# Nanobody edits against a Paracoccaceae phage tail protein

The target is a phage tail protein from Paracoccaceae.

Target sequence: MKRSLMRWALTLEGPVSVPDGAGGAIAGWQARGVVHASLEPLTGREALAGAAGVSRVPYRIIVAAAPEGAPSRPGPRDRFRHGTRVFEILAVSAVGAAGQFLECRAIEEVTV

Starting nanobody, numbered sequentially rather than by an antibody scheme: QVQLQESGGGLVQAGGSLTLSCAVSGLTFRFSVMGWFRQAPGKEREFVAAILSSTGSTYYTDSVKGRFTISRDNAKNTVFLQMNSLKPEDTAVYYCAALRPTSGSAISKPEDYAYWGQGTQVTVSS

A model of the two together, with the target as the first chain:
Amino acid sequence: MKRSLMRWALTLEGPVSVPDGAGGAIAGWQARGVVHASLEPLTGREALAGAAGVSRVPYRIIVAAAPEGAPSRPGPRDRFRHGTRVFEILAVSAVGAAGQFLECRAIEEVTV
Amino acid sequence: QVQLQESGGGLVQAGGSLTLSCAVSGLTFRFSVMGWFRQAPGKEREFVAAILSSTGSTYYTDSVKGRFTISRDNAKNTVFLQMNSLKPEDTAVYYCAALRPTSGSAISKPEDYAYWGQGTQVTVSS
């Protein structure tokens, strides 16, 4: 995949564990860098209408494969951000002949 | 090369105030989750406060809530700890630290911090 197709600048955010006084739930996010990505909705504009006015739109997001352990390498507990839009990563797999790209399957929740 | 340098420590009477500063270089500061820890003689280093990089949310250990305020100035690459209503129990060496940028790092655990300052002594007399 050519880098010219990766026109979106997304902020990669990873979870951090924060004390809440009642059991240690993960509640915070750290920004780890900006990555350039292709951003493709999988079910077009008419995503599943959710109960309570929320729609969940699946995306295929492609980024360059940063080295293992690098801060900018996305993982399955991470999320991407673009302004107010958040894409929760569900799965990450290497793609391309030499594994030079990562395919991130993600979900955006949209208030309808 | 990453450098964290604390300043602002000293001797203060109980009930007094101090502001600690930590100048940071060699990191992309706006992406760094920053924390303050303290270590009293004979004790392990303990979490005091942290400020997140994504939202700027702040977290405090229970014994300092309402008395201490962590803040950051991204233009100056500096994190601060305002300490008010100081008690003798706050006497310690205070350390500035930057969180390891890995998924699931715990802001209250010193072992999850990758970079540390040299510390500044705070002594609170009764």
């Amino acid at each position: 995949m050519k880098r010219s197709l990766m026109r979106w600048a997304l902020t990669l955010e990873g979870p951090v564990s924060v004390p809440d006084g009642a059991g240690g739930a993960i509640a915070g996010w750290q920004a780890r860098g900006v990555v350039h990505a292709s951003l493709e909705p999988l079910t077009g504009r008419e995503a599943l209408a959710g109960a309570a006015g929320v729609s969940r739109v699946p995306y295929r997001i492609i980024v360059a494969a940063a080295p293992e352990g690098a801060p900018s390498r996305p993982g399955p507990r991470d999320r991407f951000r673009h302004g107010t839009r958040v894409f929760e990563i569900l799965a990450v797999s290497a793609v391309g002949a030499a594994g030079q790209f990562l395919e991130c399957r993600a979900i955006e929740e949209v208030t309808v | 090369q990453v450098q964290l340098q604390e300043s602002g420590g000293g001797l203060v009477q109980a009930g007094g105030s101090l502001t600690l500063s930590c100048a940071v270089s060699g990191l992309t500061f706006r992406f760094s989750v920053m924390g303050w820890f303290r270590q009293a003689p004979g004790k392990e280093r303990e979490f005091v406060a942290a400020i997140l990089s994504s939202t700027g949310s702040t977290y405090y250990t229970d014994s300092v809530k309402g008395r201490f305020t962590i803040s950051r100035d991204n233009a100056k690459n500096t994190v601060f700890l305002q300490m008010n209503s100081l008690k003798p129990e706050d006497t310690a060496v205070y350390y500035c630290a930057a969180l390891r940028p890995t998924s699931g790092s715990a802001i209250s655990k010193p072992e999850d911090y990758a970079y540390w300052g040299q510390g500044t002594q705070v002594t609170v007399s009764s």

All structures and effects on binding described here come from computation, not experiment.

## CDR3 and the target's P15–P19 strand

With I107→T in place, predicted binding is far weaker than for the baseline, the best design so far. The binder's I107 lies against target V16, V18 and P19, and its backbone hydrogen-bonds to that of target S17. The mutant has no reliable pose, but a hydroxyl group plausibly suits this nonpolar patch poorly.

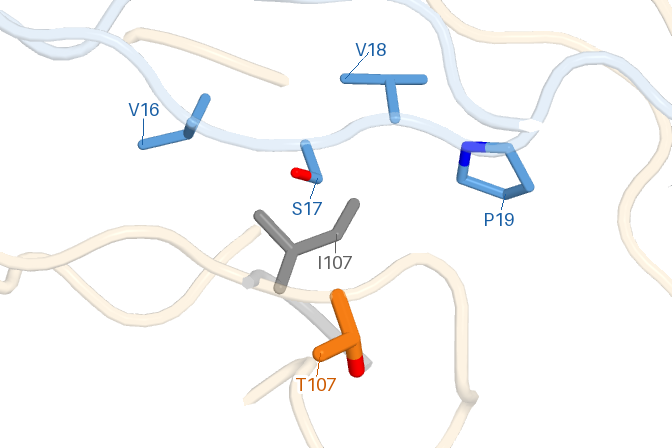
I107→T beside target V16, S17, V18 and P19, with the old side chain gray, the new one orange and target residues blue. Only one of the repeated predictions is pictured each time, with dashes for its possible hydrogen bonds; the description keeps to bonds found in a majority of the models.

Should A106→N be made, recognition of the target is expected to stay about the same. This CDR3 alanine only grazes target S17, whereas asparagine rests against it. The added contact brings no evident benefit, and alanine stays.

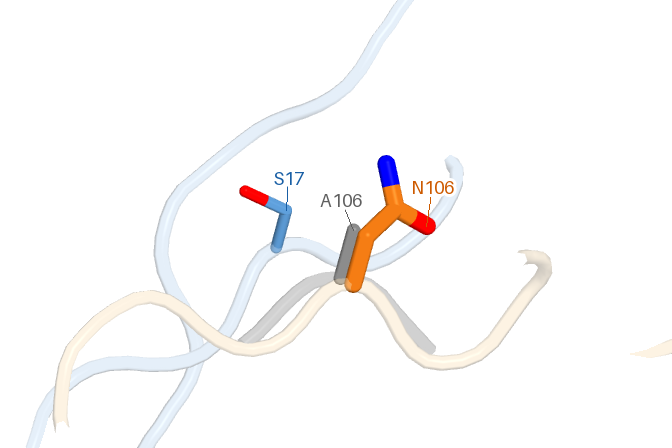
A106→N next to target S17.

The I107→A mutant is predicted to show stronger binding than the baseline. Alanine gives up the packing against target V16, V18 and P19 but keeps the backbone bond to S17. In CDR2, binder S53 trades its hydrogen bond to the backbone of target A31 for one from its own backbone to Q30. A small nonpolar side chain may let the backbones pair comfortably without bringing in threonine's hydroxyl. This mutant becomes the baseline.

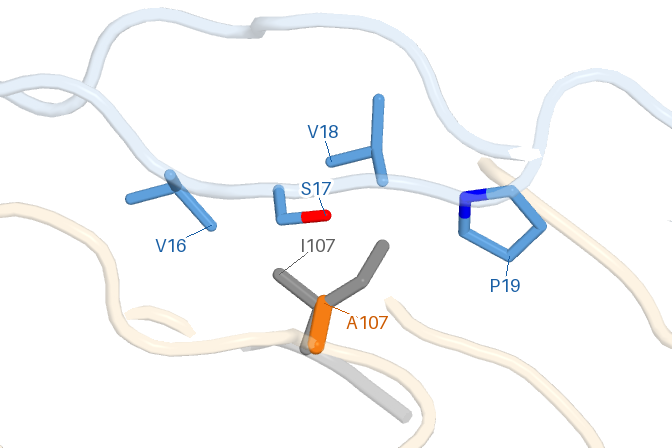
I107→A with target V16, S17, V18 and P19.

Next is T102→Y, which is predicted to bind far more weakly than the baseline. The CDR3 threonine makes only slight contact with target P15, and the tyrosine mutant cannot be placed with confidence. The contacts do not explain the loss, and the edit is dropped.

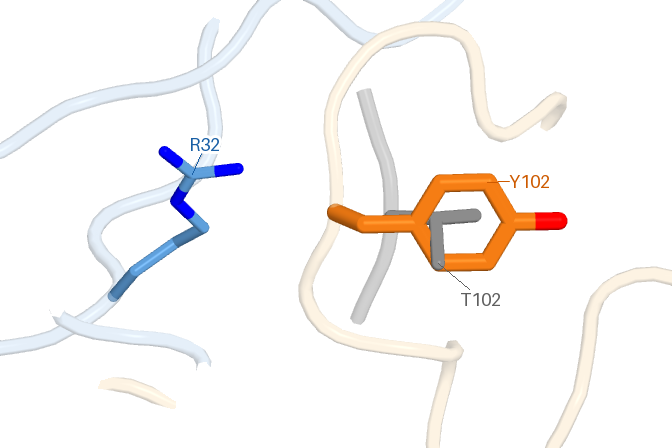
T102→Y near target R32.

## CDR1 and target Q30–G33

With S32→H in place, modelled binding is stronger than for the baseline. Serine and histidine alike only brush target Q30, but the backbone of binder P101 gains a hydrogen bond to target R32. The benefit may therefore be indirect, arising from how CDR3 settles. The baseline now carries I107→A + S32→H.

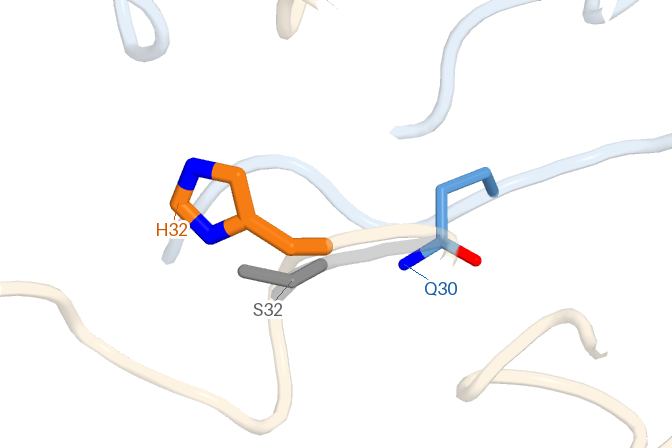
S32→H beside target Q30.

Should F31→Y be made, predicted recognition deteriorates sharply. Both rings lie across target A31, R32 and G33. Binder L52 gains contact with target V16, and binder S53 switches from target Q30 back to A31. These shifts do not clearly account for so large a loss, though the added hydroxyl may be hard to accommodate. Phenylalanine stays.

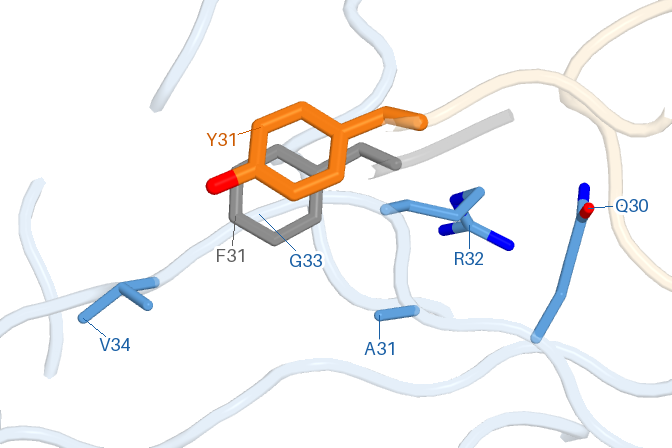
F31→Y with target Q30, A31, R32, G33 and V34.

## Binder positions 102–107 in CDR3

The S105→H mutant is expected to show weaker binding than the baseline. Either residue forms a backbone-to-backbone hydrogen bond with target S17, and binder S54 picks up contact with target A31. Since the bond survives, the cost may lie in how histidine affects the loop itself. The edit is not kept.

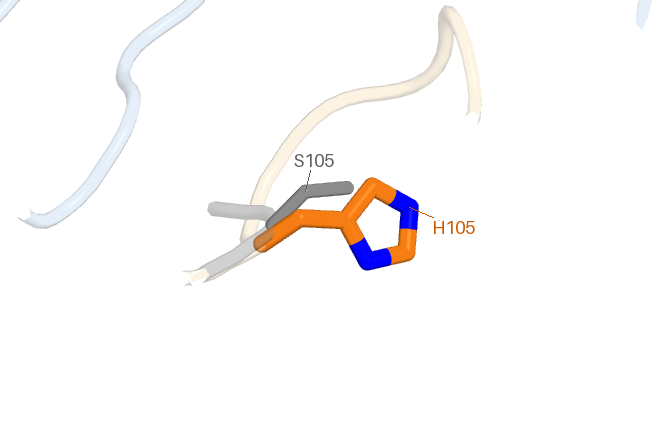
S105→H, with no target residue close enough to be drawn.

T102→Y is evaluated again, now alongside H32, and is predicted to bind about as strongly as the baseline. Threonine skims target P15 and R32; tyrosine does the same and just reaches G69. Only S32→H separates this mutant from the earlier T102→Y mutant, so tolerance for the ring appears to depend on the rest of the binder. Threonine is retained.

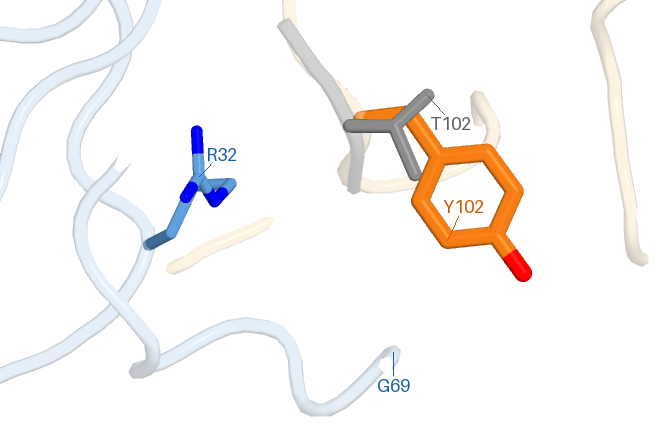
T102→Y near target R32 and G69.

With A107→H in place, computed binding is far weaker than for the baseline. Alanine pairs with target S17 through its backbone, while histidine yields no dependable pose and is discarded. Like threonine, it brings polar atoms toward target V16, V18 and P19, and it adds bulk too. Taken together, the residues tried here suggest a preference for nonpolar side chains, ideally small ones.

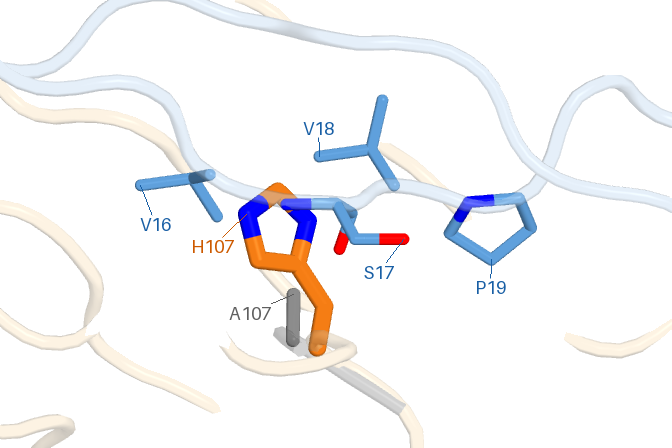
A107→H laid onto the earlier design's pose, with target V16, S17, V18 and P19.

Should S105→G be made, recognition is expected to deteriorate. The backbone bond to target S17 again persists. In CDR2, binder S53 exchanges its bonds to target Q30 for one to the A31 backbone, and binder S54 bonds to target E13. Glycine may leave CDR3 too flexible, and size alone cannot explain why both it and histidine trail serine. The baseline is unchanged.

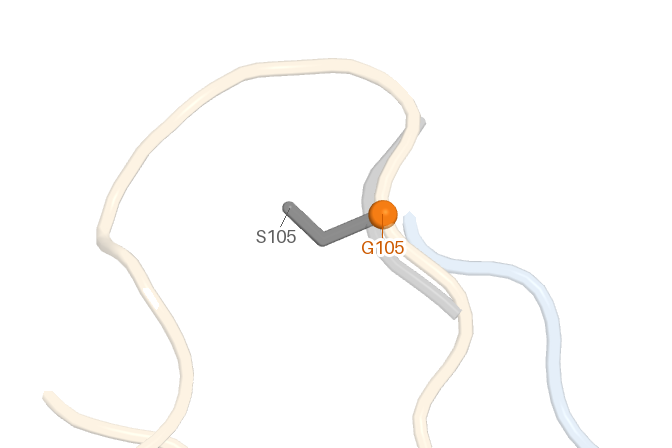
S105→G, with no target residue near enough to be shown.

The S105→Y mutant is predicted to show far weaker binding than the baseline. It too preserves the backbone bond to target S17, and binder L52 gains contact with target V16. The contacts leave the drop unexplained. Serine, which stays, may support the loop's shape better than either a ring or no side chain.

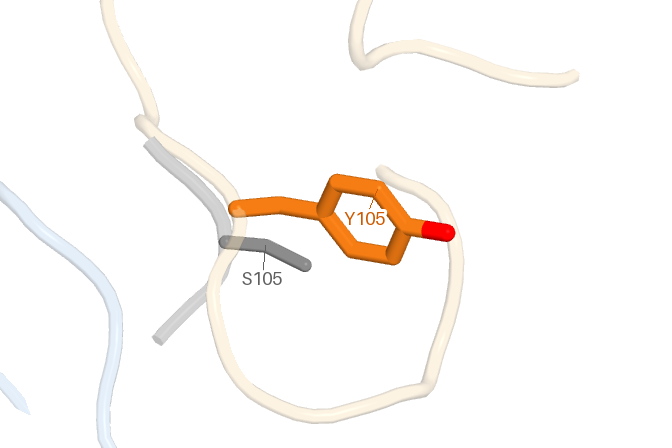
S105→Y, with no target residue within drawing range.

## CDR2, CDR1 and the target's G28–G33 segment

Next is L52→Y, which is predicted to bind far more weakly than the baseline. This CDR2 leucine sits against target G28, and no trustworthy pose emerges with tyrosine. A longer, rigid, hydroxyl-tipped side chain may not fit where leucine does, and the edit is dropped.

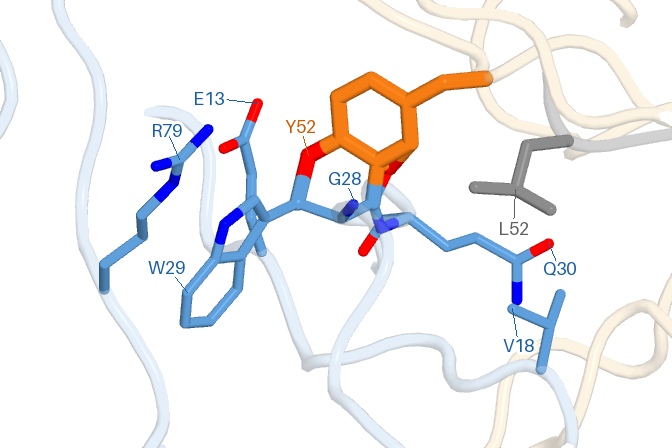
L52→Y among target E13, V18, G28, W29, Q30 and R79.

With F31→H in place, modelled binding is far weaker than for the baseline. Histidine keeps phenylalanine's contacts with target A31 and G33 but loses R32, as does the backbone of binder P101. Binder S53 moves its hydrogen bonding from target Q30 to A31, and binder S108 meets target P19. Both replacements tried at position 31 add polarity, which suggests that this surface prefers a wholly nonpolar ring. F31 remains.

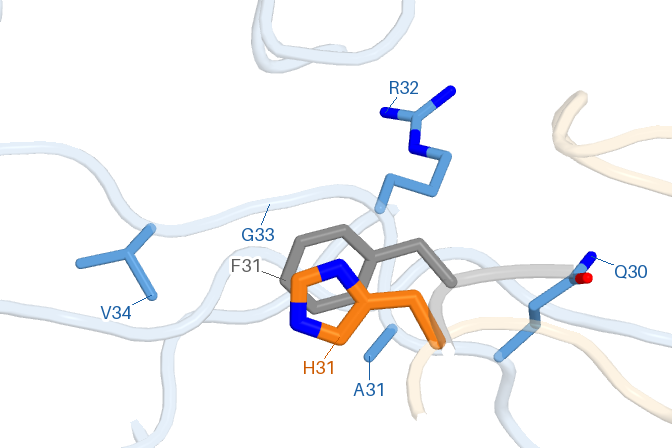
F31→H with target Q30, A31, R32, G33 and V34.

Should S54→G be made, predicted recognition improves. The CDR2 serine hydrogen-bonds to the backbone of target A31, which glycine only lightly contacts. Binder S53, however, releases target Q30 and pairs backbone to backbone with A31, while binder L52 moves from target G28 onto V16 and V18. Glycine's small size and conformational freedom probably let CDR2 reseat itself, outweighing the lost bonds. The edit joins the baseline.

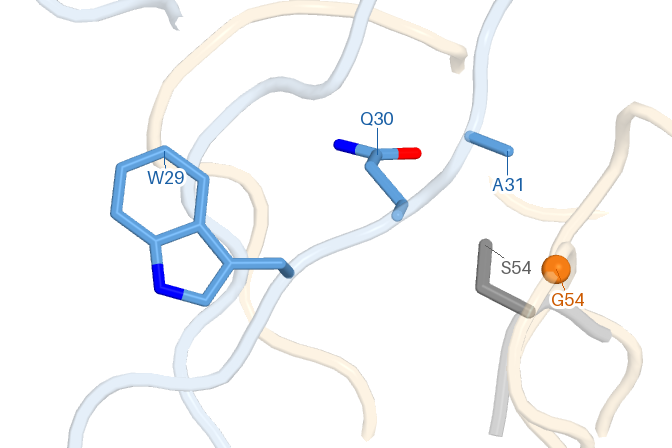
S54→G beside target W29, Q30 and A31.

## Binder position 99 at the base of CDR3

The L99→V mutant is expected to show far weaker binding than the baseline. Leucine makes only marginal contact with target V16 and Q30, yet the shorter, β-branched valine gives no credible pose. Leucine may matter more for supporting the binder's loops than for touching the target, and it is kept.

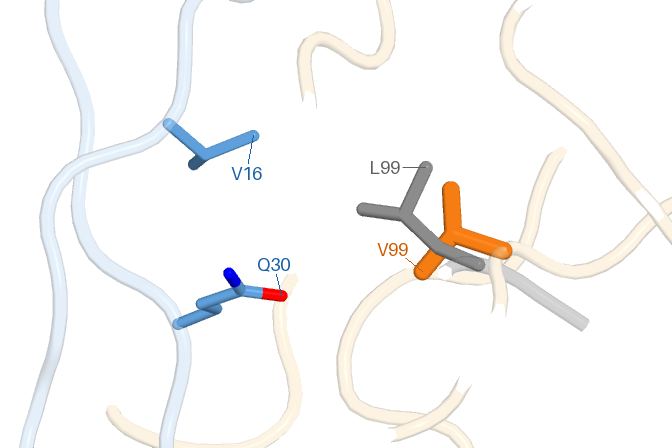
L99→V near target V16 and Q30.

Next is L99→F, which is predicted to bind more weakly than the baseline. Phenylalanine still grazes target V16 but no longer Q30. Binder L52 leaves target V16 and V18 for G28 and W29, and binder S53 trades its backbone pairing with target A31 for a bond to Q30. This largely undoes the arrangement that came with S54→G, suggesting that position 99 helps to set CDR2 in place. The edit is not adopted.

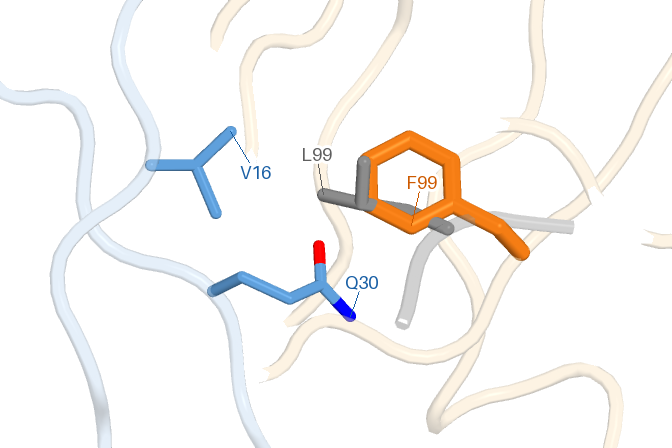
L99→F near target V16 and Q30.

## The interface as a whole

The best design carries S32→H + S54→G + I107→A. It has a confidently modelled interface and is predicted to bind far more strongly than the starting nanobody.

Final sequence: QVQLQESGGGLVQAGGSLTLSCAVSGLTFRFHVMGWFRQAPGKEREFVAAILSGTGSTYYTDSVKGRFTISRDNAKNTVFLQMNSLKPEDTAVYYCAALRPTSGSAASKPEDYAYWGQGTQVTVSS

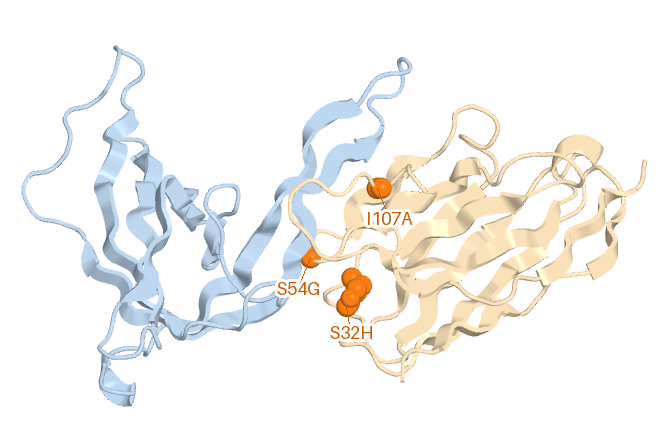
The final complex, with the target pale blue, the binder pale orange and side chains that differ from the start as orange spheres.

The predictions favor a binder that meets this target's strands largely through backbone hydrogen bonds. Binder G104 pairs with target P15, S105 and A107 with S17, and S53 with A31, while the backbones of binder P101 and T102 bond to target R32 and Q30. Around these bonds, binder F31 covers target A31–G33, L52 covers V16 and V18, and Y59 covers V18 and P19. Binder V33, F47 and P101 rest on target Q30, P19 and P71, respectively.

Among the side chains tried on the binder, the predictions favor a nonpolar ring at 31, histidine at 32, leucine at 52 and 99, glycine at 54, serine at 105 and a small nonpolar residue at 107. Asparagine at 106 offers no gain, and tyrosine at 102 is neutral at best. The predictions disfavor polar residues at 107, polar rings at 31, tyrosine at 52, rings or glycine at 105, and valine or phenylalanine at 99. Added bulk or contact is a poor guide here, since two of the three retained edits make a side chain smaller.